Target, phosphoribosyl-ATP pyrophosphatase: MSVLEELGATISERRNASPDSSWTARLLASGPEKCAEKFGEEAVEAIIEAVKGDKARLTAEAADVLYHLLVMLASRDVTLEAVLAELERRQSQSGISEKASRATEHPDQEN

Starting binder, a nanobody: QVQLQESGGGLVQPGGSLRLSCAASGLTFKNYDMSWYRQAPGKERELVATTSTDDDVLQYADSVKGRFTISRDNAKNTVSLQMNSLKPEDTAVYYCNLKAFIFSDSDDYWGQGTQVTVSS

A model of the two together, with the target as the first chain:
Amino acid sequence: MSVLEELGATISERRNASPDSSWTARLLASGPEKCAEKFGEEAVEAIIEAVKGDKARLTAEAADVLYHLLVMLASRDVTLEAVLAELERRQSQSGISEKASRATEHPDQEN
Amino acid sequence: QVQLQESGGGLVQPGGSLRLSCAASGLTFKNYDMSWYRQAPGKERELVATTSTDDDVLQYADSVKGRFTISRDNAKNTVSLQMNSLKPEDTAVYYCNLKAFIFSDSDDYWGQGTQVTVSS
Repeated sequence: MSVLEELGATISERRNASPDSSWTARLLASGPEKCAEKFGEEAVEAIIEAVKGDKARLTAEAADVLYHLLVMLASRDVTLEAVLAELERRQSQSGISEKASRATEHPDQEN
Repeated sequence: QVQLQESGGGLVQPGGSLRLSCAASGLTFKNYDMSWYRQAPGKERELVATTSTDDDVLQYADSVKGRFTISRDNAKNTVSLQMNSLKPEDTAVYYCNLKAFIFSDSDDYWGQGTQVTVSS
């Protein structure tokens, strides 16, 4: 299980935890508007670091963005799995075309 | 490493005022609550005041409401406790606490404490 999948599972687990001991619980208890606000703050910080070219700070800020994105999604009952399924659907559209093209050229080749 | 440094304690007469300050350094996290606790002789450590990572006052102990004010300066990573109308029962060691939020979890960090003595 990837770290991102583990983080998504932990966020789901901590929804009903104490807001005094869990930032996830505090954000979710505050509601979707607060979750969105915090995500936006982290996104702007990541943009600034990307423009500056500071790799270490951008890496750290991107981690914060991923976490707050998942919390914002959870505030509206959207799971990481649903997001990944949508990304896979888009890749499968392209991969179906690519596999069909490869199957015509190399009929015994499998991906 | 995270370090908390308290200052501002001392001896004061009843009715006097003191301002405690706590500076945090070595922070590797963005979201944290800061609190003041106190422990009087023969008593358990008790919460005095808490301010949130968003600089909202979360709580005051009933015994200090209207007399103590917690405030926070996020640019300097400091929390202060303005203590007015001090009473002998406010005599205690005052501890700075930082509760660091690391995503879905939290860790507590403590200062070494500063003595406040209120006596005639």

The site includes the target's Asp20–Ser22 loop and helical residues such as Arg14, Trp23, Arg26, Glu42, Glu45 and Tyr67. All structures and effects on binding here come from computation, not measurement. Numbering runs sequentially along each chain, without an antibody scheme.

Substitutions are always in the binder, and the residues they touch belong to the target. Each candidate is compared with the parent sequence, the best design so far, which stays in place unless a candidate is said to replace it.

True or false: N31I, T53F and D105T together would cost the binder some binding. Asn31 (CDR1) and Thr53 (CDR2) rest against target Trp23, while Asp105 (CDR3) forms a salt bridge with Arg14.

Prediction: True, binding is lost. Ile31 still meets Trp23, but Phe53 finds no steady partner and neutral Thr105 only grazes Arg14 and Ser21. Either lost contact could contribute.

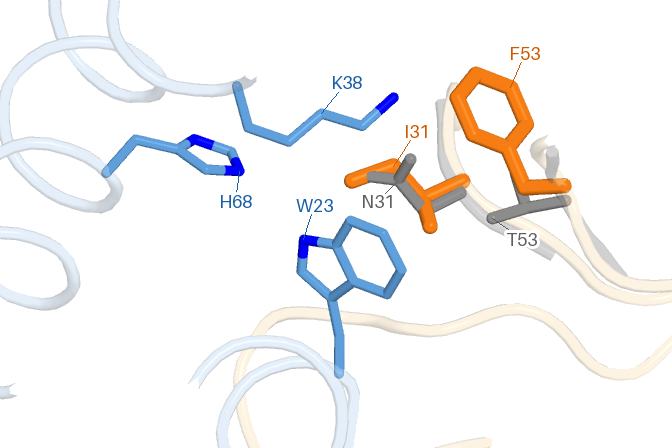
N31I and T53F near target Trp23, Lys38 and His68, with old side chains gray, new ones orange and target residues blue. Throughout, dashed lines are the polar contacts of just the one model drawn; the text follows the consensus of the predictions, so the two can differ.

Assume D54N, F101S and S104W are introduced. Asp54 (CDR2) pairs with target Lys34 and Lys38. In CDR3, Phe101 lies against Asp20–Trp23 and Arg26, and Ser104 hydrogen-bonds to Arg14, Ser22 and Thr24. Does binding drop?

Prediction: Yes, sharply. The model cannot place the binder reliably. Removing a charge, shrinking a hydrophobic side chain and crowding a small residue's space are all possible causes.

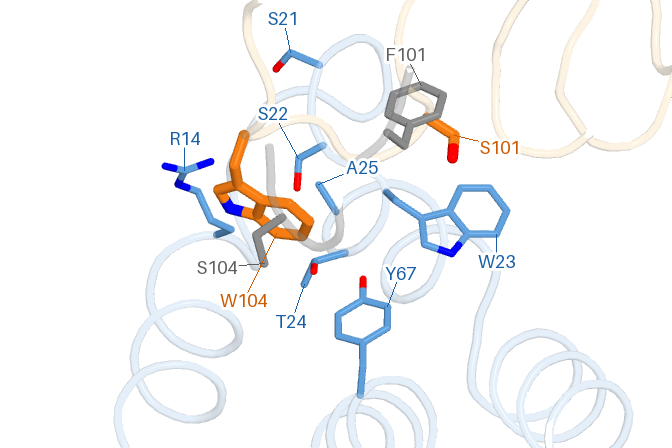
S104W and F101S overlaid on the parent pose, near target Arg14, Ser22, Trp23 and Tyr67.

What do L58P and D105S mean for target engagement? Leu58 (CDR2) only brushes target Arg26, and Asp105 pairs with Arg14.

Prediction: Probably weaker engagement, with an uncertain binding position. Serine cannot form the salt bridge, and proline may distort the binder's backbone, but their effects cannot be separated here.

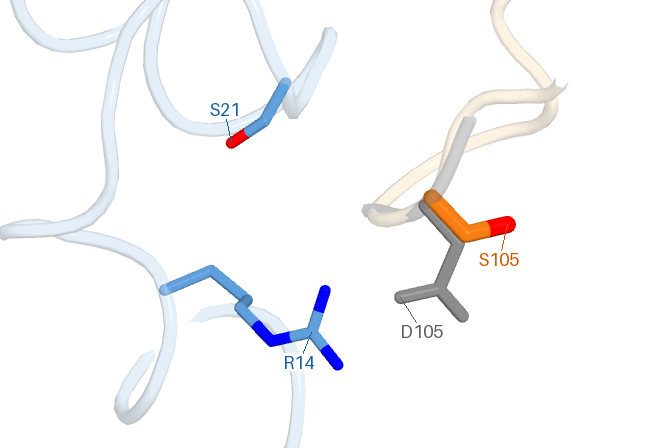
D105S beside target Arg14 and Ser21.

Do D33Q and F103V leave binding unchanged? Asp33 (CDR1) forms a salt bridge with target Arg26. Phe103 (CDR3) leans on Tyr67 and shares a backbone hydrogen bond with Trp23.

Prediction: No, binding falls steeply, and no dependable complex emerges. Glutamine lacks the charge that complements Arg26, and valine may be too short to reach Tyr67.

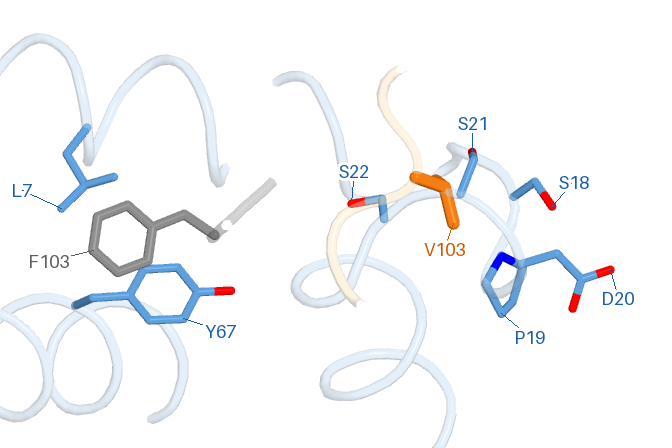
F103V overlaid on the parent pose, near target Leu7, Ser21, Ser22 and Tyr67.

How do L58F, S104I and S106A alter recognition? Leu58 skims target Arg26, Ser104 hydrogen-bonds to Arg14, Ser22 and Thr24, and Ser106 (CDR3) hydrogen-bonds to the Ser21 backbone.

Prediction: Recognition improves, and this candidate becomes the parent sequence. Ile104 packs against Tyr67, its backbone bonding to Ser22 and Trp23. Ala106 stays against Ser21, while Phe58 makes no lasting contact. Binder Asn31 and Lys99 gain hydrogen bonds, though binder Lys30 loses its salt bridge to Asp64. Added hydrophobic packing may help, but no substitution is tested alone.

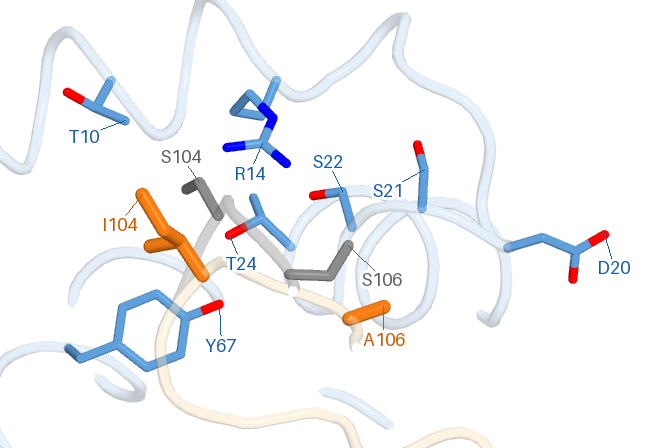
S104I and S106A near target Thr10, Arg14, Ser21, Ser22 and Tyr67.

Would T53I, F103W and A106S be a gain or a loss? Thr53 now just reaches target Arg26, Phe103 sits against Leu7 and Tyr67, and Ala106 touches Ser21.

Prediction: A loss. Trp103 adds packing with Ala63 and a hydrogen bond to Asp64, and Ser106 bonds to Ser21, while Ile53 has no stable partner. These mostly richer contacts do not explain the decline.

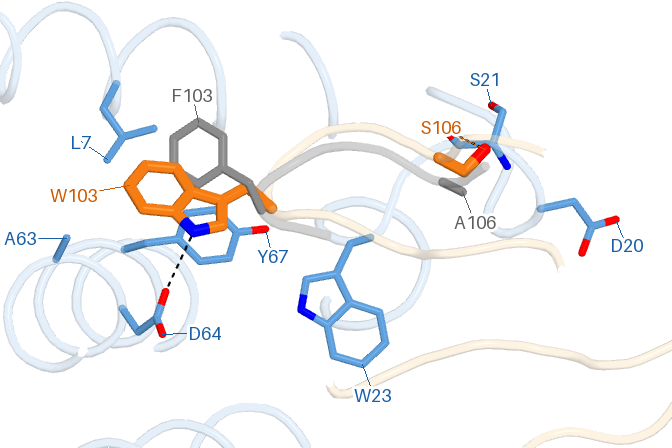
F103W and A106S near target Leu7, Ser21, Ala63, Asp64 and Tyr67.

True or false: K99L with D105S would weaken binding. Lys99 (CDR3) lies against target Asp20 and hydrogen-bonds to its backbone, while Asp105 pairs with Arg14.

Prediction: True, and by a wide margin, with no trustworthy placement of the binder. Both substitutions remove a charge facing an opposite one, which may undermine the hold of CDR3.

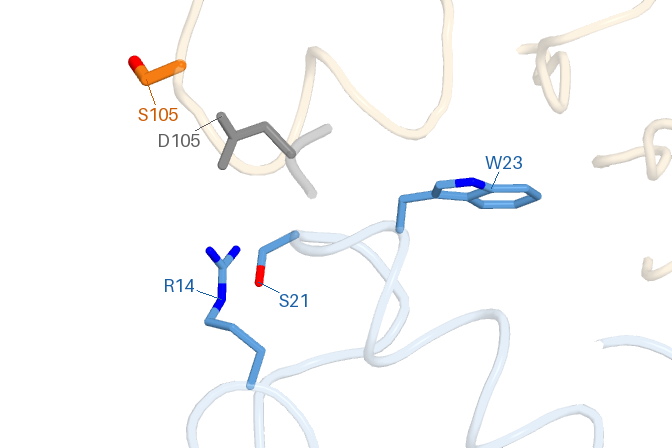
D105S overlaid on the parent pose, near target Arg14, Ser21 and Trp23.

Suppose D105S comes with N31H. Asp105 has its salt bridge to target Arg14, and Asn31 touches Trp23 and hydrogen-bonds to Lys38. Does binding drop?

Prediction: No, it stays about level, and the parent sequence stands. His31 keeps the Trp23 contact, Ser105 grazes Ser21–Trp23, and other contacts come and go. The Arg14 salt bridge seems dispensable here, casting suspicion on K99L in the previous candidate.

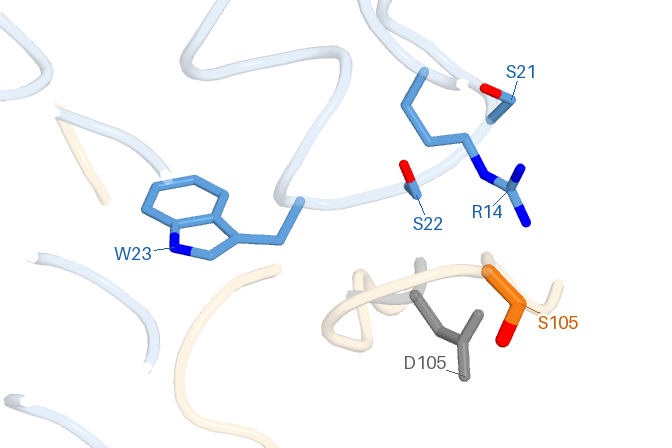
D105S near target Arg14, Ser21, Ser22 and Trp23.

What follows for engagement from F101L and F103W? Phe101 rests on target Trp23 and Arg26, and Phe103 on Leu7 and Tyr67.

Prediction: Probably stronger engagement, making this the new parent sequence. Leu101 keeps both contacts and adds Ser22. Trp103 spans Leu7, Ala63, Asp64 and Tyr67, with its backbone bonded to Thr24. Binder Ile102 and Ala106 gain backbone bonds to Trp23 and Ser21, though some other hydrogen bonds disappear. Since F103W also appeared in a weaker candidate, the smaller leucine may be helping CDR3 settle.

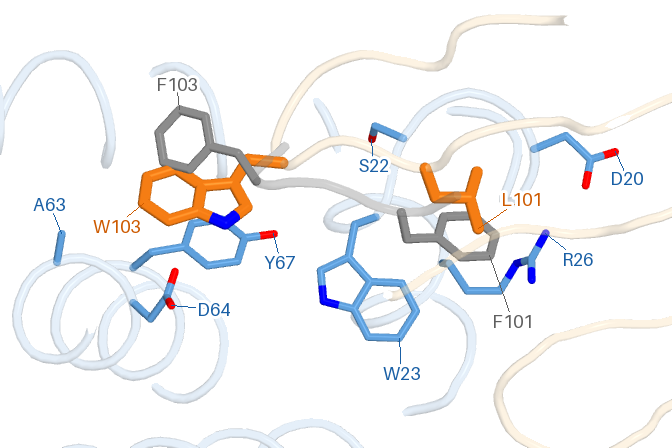
F103W and F101L near target Ser22, Trp23, Arg26, Asp64 and Tyr67.

Is binding unchanged by D33Y and L101F? Asp33 pairs with target Arg26, though it sits near the like-charged Asp20. Leu101 contacts Ser22, Trp23 and Arg26.

Prediction: No, it goes far down, leaving the binder's position unresolved. Earlier parent sequences accommodate Phe101, so the lost salt bridge is a suspect, although the ring may also fit poorly alongside binder Trp103.

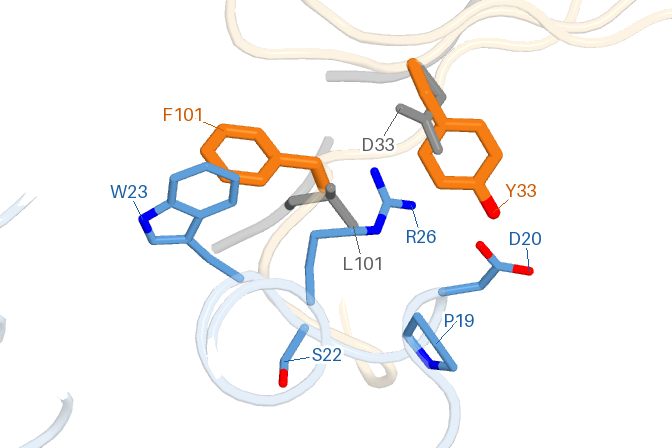
L101F and D33Y overlaid on the parent pose, near target Asp20, Trp23 and Arg26.

How does recognition respond to W103F and I104S? Trp103 covers target Leu7, Ala63, Asp64 and Tyr67. Ile104 now touches Thr10, and its backbone bonds to Arg14.

Prediction: Recognition worsens greatly, and no reliable complex forms. Both replacements are the starting residues, so context appears to matter: alongside binder Leu101, the smaller pair may leave too little hydrophobic packing.

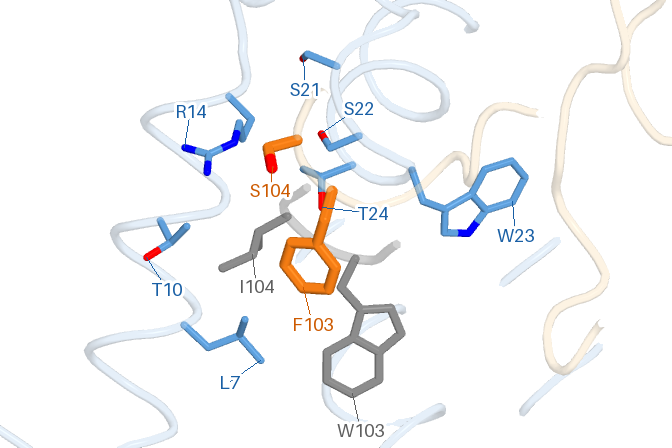
W103F and I104S overlaid on the parent pose, near target Leu7, Thr10, Arg14 and Trp23.

Are D55F and A106S a gain or a loss? Asp55 (CDR2) has no consistent target partner, and Ala106 lies against Ser21 with a backbone hydrogen bond.

Prediction: Neither, so the parent sequence is kept. Phe55 spreads over target Trp23, Arg26, Ser30 and Lys34, and Ser106 adds a hydrogen bond to Ser21. The cost of shedding water from these polar groups may offset the extra contacts.

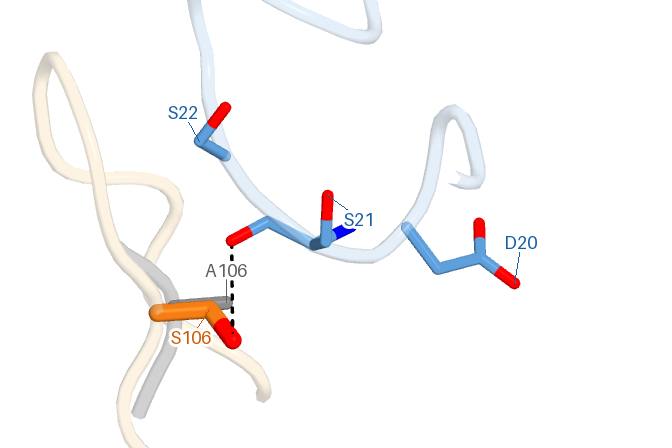
A106S beside target Asp20, Ser21 and Ser22.

True or false: I104N and A106Y would cost binding. Ile104 meets target Thr10 and Arg14, and Ala106 sits close against Ser21.

Prediction: True, a large loss, with no credible binding arrangement. Asparagine gives up hydrophobic packing, and tyrosine may be too bulky where the two backbones meet.

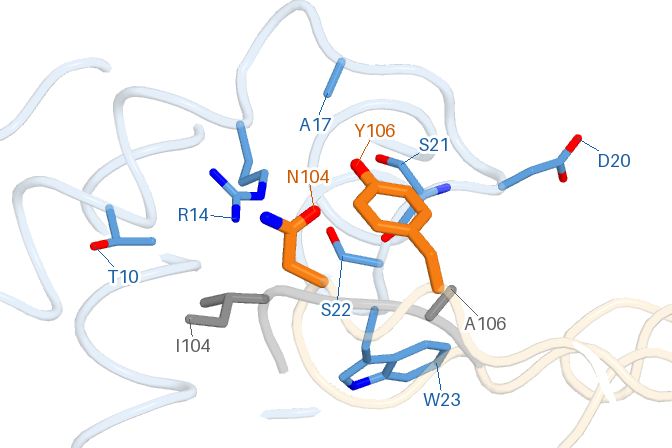
I104N and A106Y overlaid on the parent pose, near target Thr10, Arg14 and Ser21.

Assume S52A, K99F and I102L are made. Ser52 (CDR2) lightly touches target Arg26, Lys99 rests on Asp20, and Ile102 (CDR3) shares a backbone bond with Trp23. Does binding drop?

Prediction: Yes, it drops. Leu102 preserves the backbone bond, but Ala52 loses touch and Phe99 scarcely reaches Asp20. Binder Lys30 also loses Glu42, and binder Asn31 loses Trp23. Removing the positive charge beside Asp20 is one plausible cause.

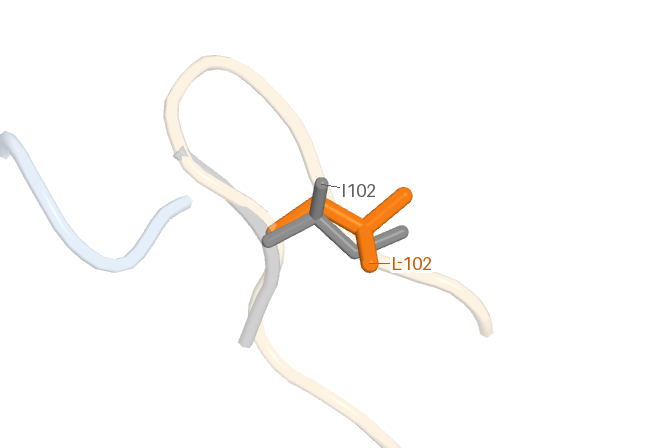
I102L, with no target residue near enough to be drawn.

What is the consequence of D54T and W103Y for engagement? Asp54 now rests on target Trp23 without its early salt bridges. Trp103 contacts Leu7, Ala63, Asp64 and Tyr67, and bonds to Thr24 through its backbone.

Prediction: Probably stronger engagement, and the candidate takes over as parent sequence. Thr54 keeps Trp23 and hydrogen-bonds to Arg26 and, through its backbone, Lys34. Tyr103 gives up Leu7 and Ala63 but retains Thr24 and Tyr67 and hydrogen-bonds to Asp64. Well-placed hydroxyl groups may account for the gain, though the credit cannot be divided.

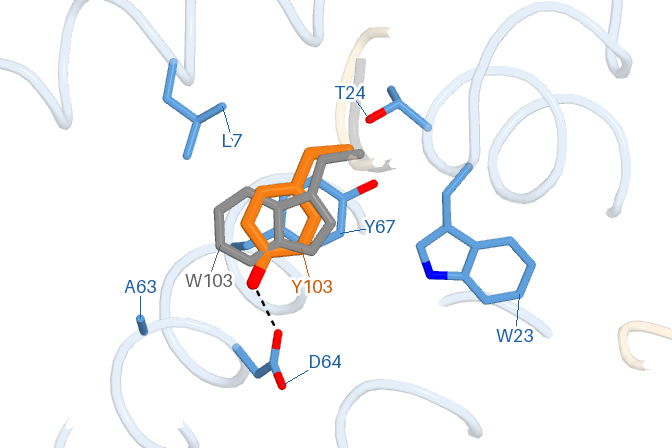
W103Y near target Leu7, Thr24, Asp64 and Tyr67.

Do T53V and Y103W leave binding as it is? Thr53 has no regular target contact, while Tyr103 bonds to Thr24 and Asp64 and leans on Tyr67.

Prediction: No, binding declines severely. Val53 remains unengaged and Trp103 keeps only Tyr67. Binder Ser52 and Thr54 lose their hydrogen bonds to Arg26, and binder Lys99 leaves Asp20. Every candidate with a hydrophobic residue at 53 fares worse, so threonine may support the shape of CDR2, although it never changes alone.

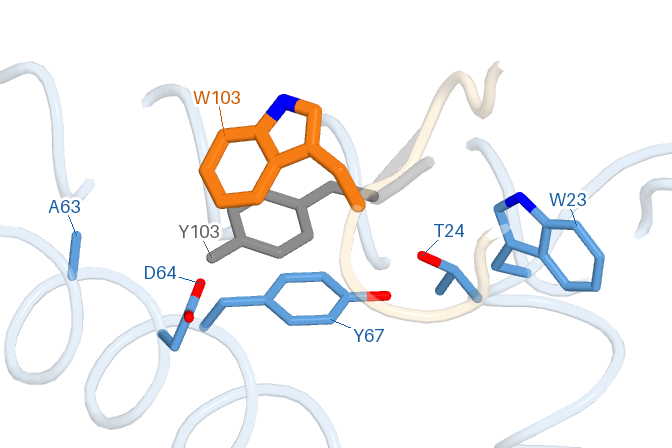
Y103W near target Trp23, Thr24, Asp64 and Tyr67.

How do S52L and Y103W affect recognition? Ser52 now hydrogen-bonds to target Arg26, and Tyr103 to Asp64 and Thr24.

Prediction: Recognition worsens. Trp103 packs broadly and keeps the Thr24 bonds but makes no hydrogen bond to Asp64. Leu52 only brushes Arg26, and binder Thr54 loses its bond there too. These polar losses seem to outweigh new salt bridges from binder Lys30 to Glu61 and Asp64.

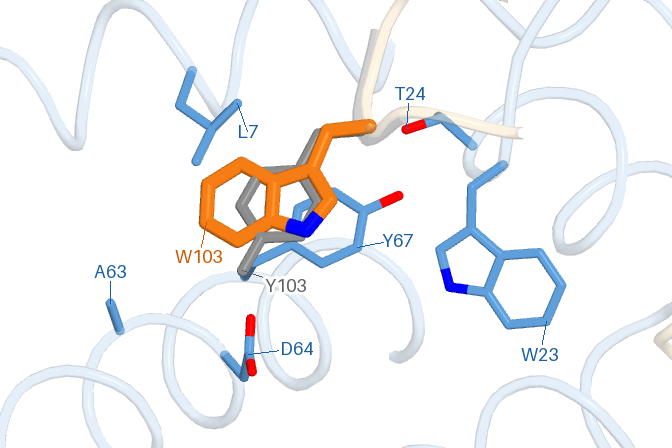
Y103W near target Leu7, Ala63, Asp64 and Tyr67.

Would N31H with K99L bring a gain or a loss? Asn31 lies against target Trp23, and Lys99 against Asp20.

Prediction: A heavy loss, with the binder no longer placed convincingly. His31 appears in an earlier candidate that holds level, whereas every candidate lacking Lys99 declines. The lysine's charge near Asp20 is therefore the likelier missing piece.

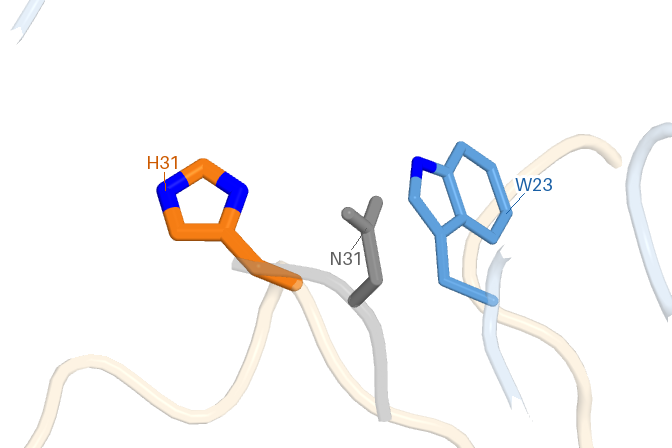
N31H overlaid on the parent pose, beside target Trp23.

True or false: L101F and Y103N would reduce binding. Leu101 nestles against target Ser22, Trp23 and Arg26, and Tyr103 engages Thr24, Asp64 and Tyr67.

Prediction: True, drastically, and the complex cannot be modelled with confidence. Asparagine can hydrogen-bond but probably lacks the reach and ring surface to engage Asp64 and Tyr67. Phe101 may add crowding.

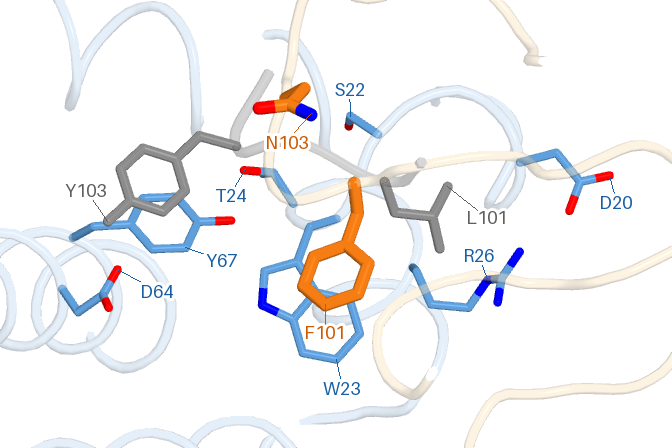
Y103N and L101F overlaid on the parent pose, near target Trp23, Arg26, Asp64 and Tyr67.

The best design carries D54T, L58F, F101L, F103Y, S104I and S106A. Its interface is modelled with confidence, and it is predicted to bind far better than the starting nanobody.

Final sequence: QVQLQESGGGLVQPGGSLRLSCAASGLTFKNYDMSWYRQAPGKERELVATTSTTDDVFQYADSVKGRFTISRDNAKNTVSLQMNSLKPEDTAVYYCNLKALIYIDADDYWGQGTQVTVSS

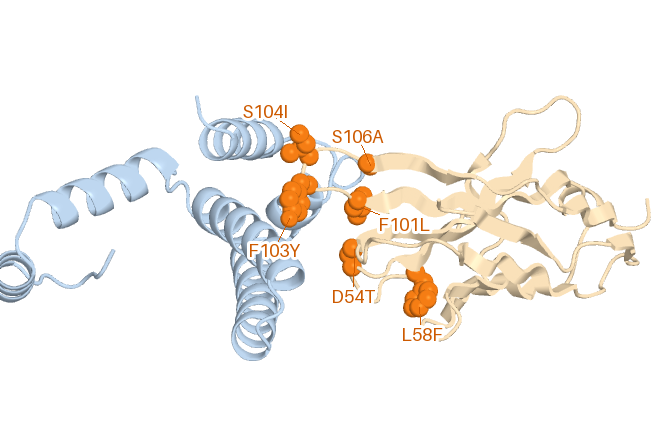
The whole final complex, with the target pale blue, the binder pale orange and side chains that differ from the start as orange spheres.

The predictions favor a CDR3 that forms backbone hydrogen bonds with target Ser21, Trp23 and Thr24. In the binder, they favor leucine at 101 against Trp23 and Arg26, an aromatic residue at 103 (tyrosine reaches both Asp64 and Tyr67), isoleucine at 104 near Thr10, and a small residue at 106. Around this core, they favor binder Lys99 beside target Asp20, and binder Asp33, Ser52 and Thr54 as polar partners for Arg26. Binder Lys30, never varied, pairs with target Glu42 and Glu45.

They argue against removing the charges at binder positions 33 and 99, making 52 or 53 hydrophobic, shrinking 103 to a nonaromatic residue, returning to a polar residue at 104, or adding bulk at 106. Because the substitutions always come in groups, these preferences are inferences, and extra contacts alone do not guarantee stronger predicted binding.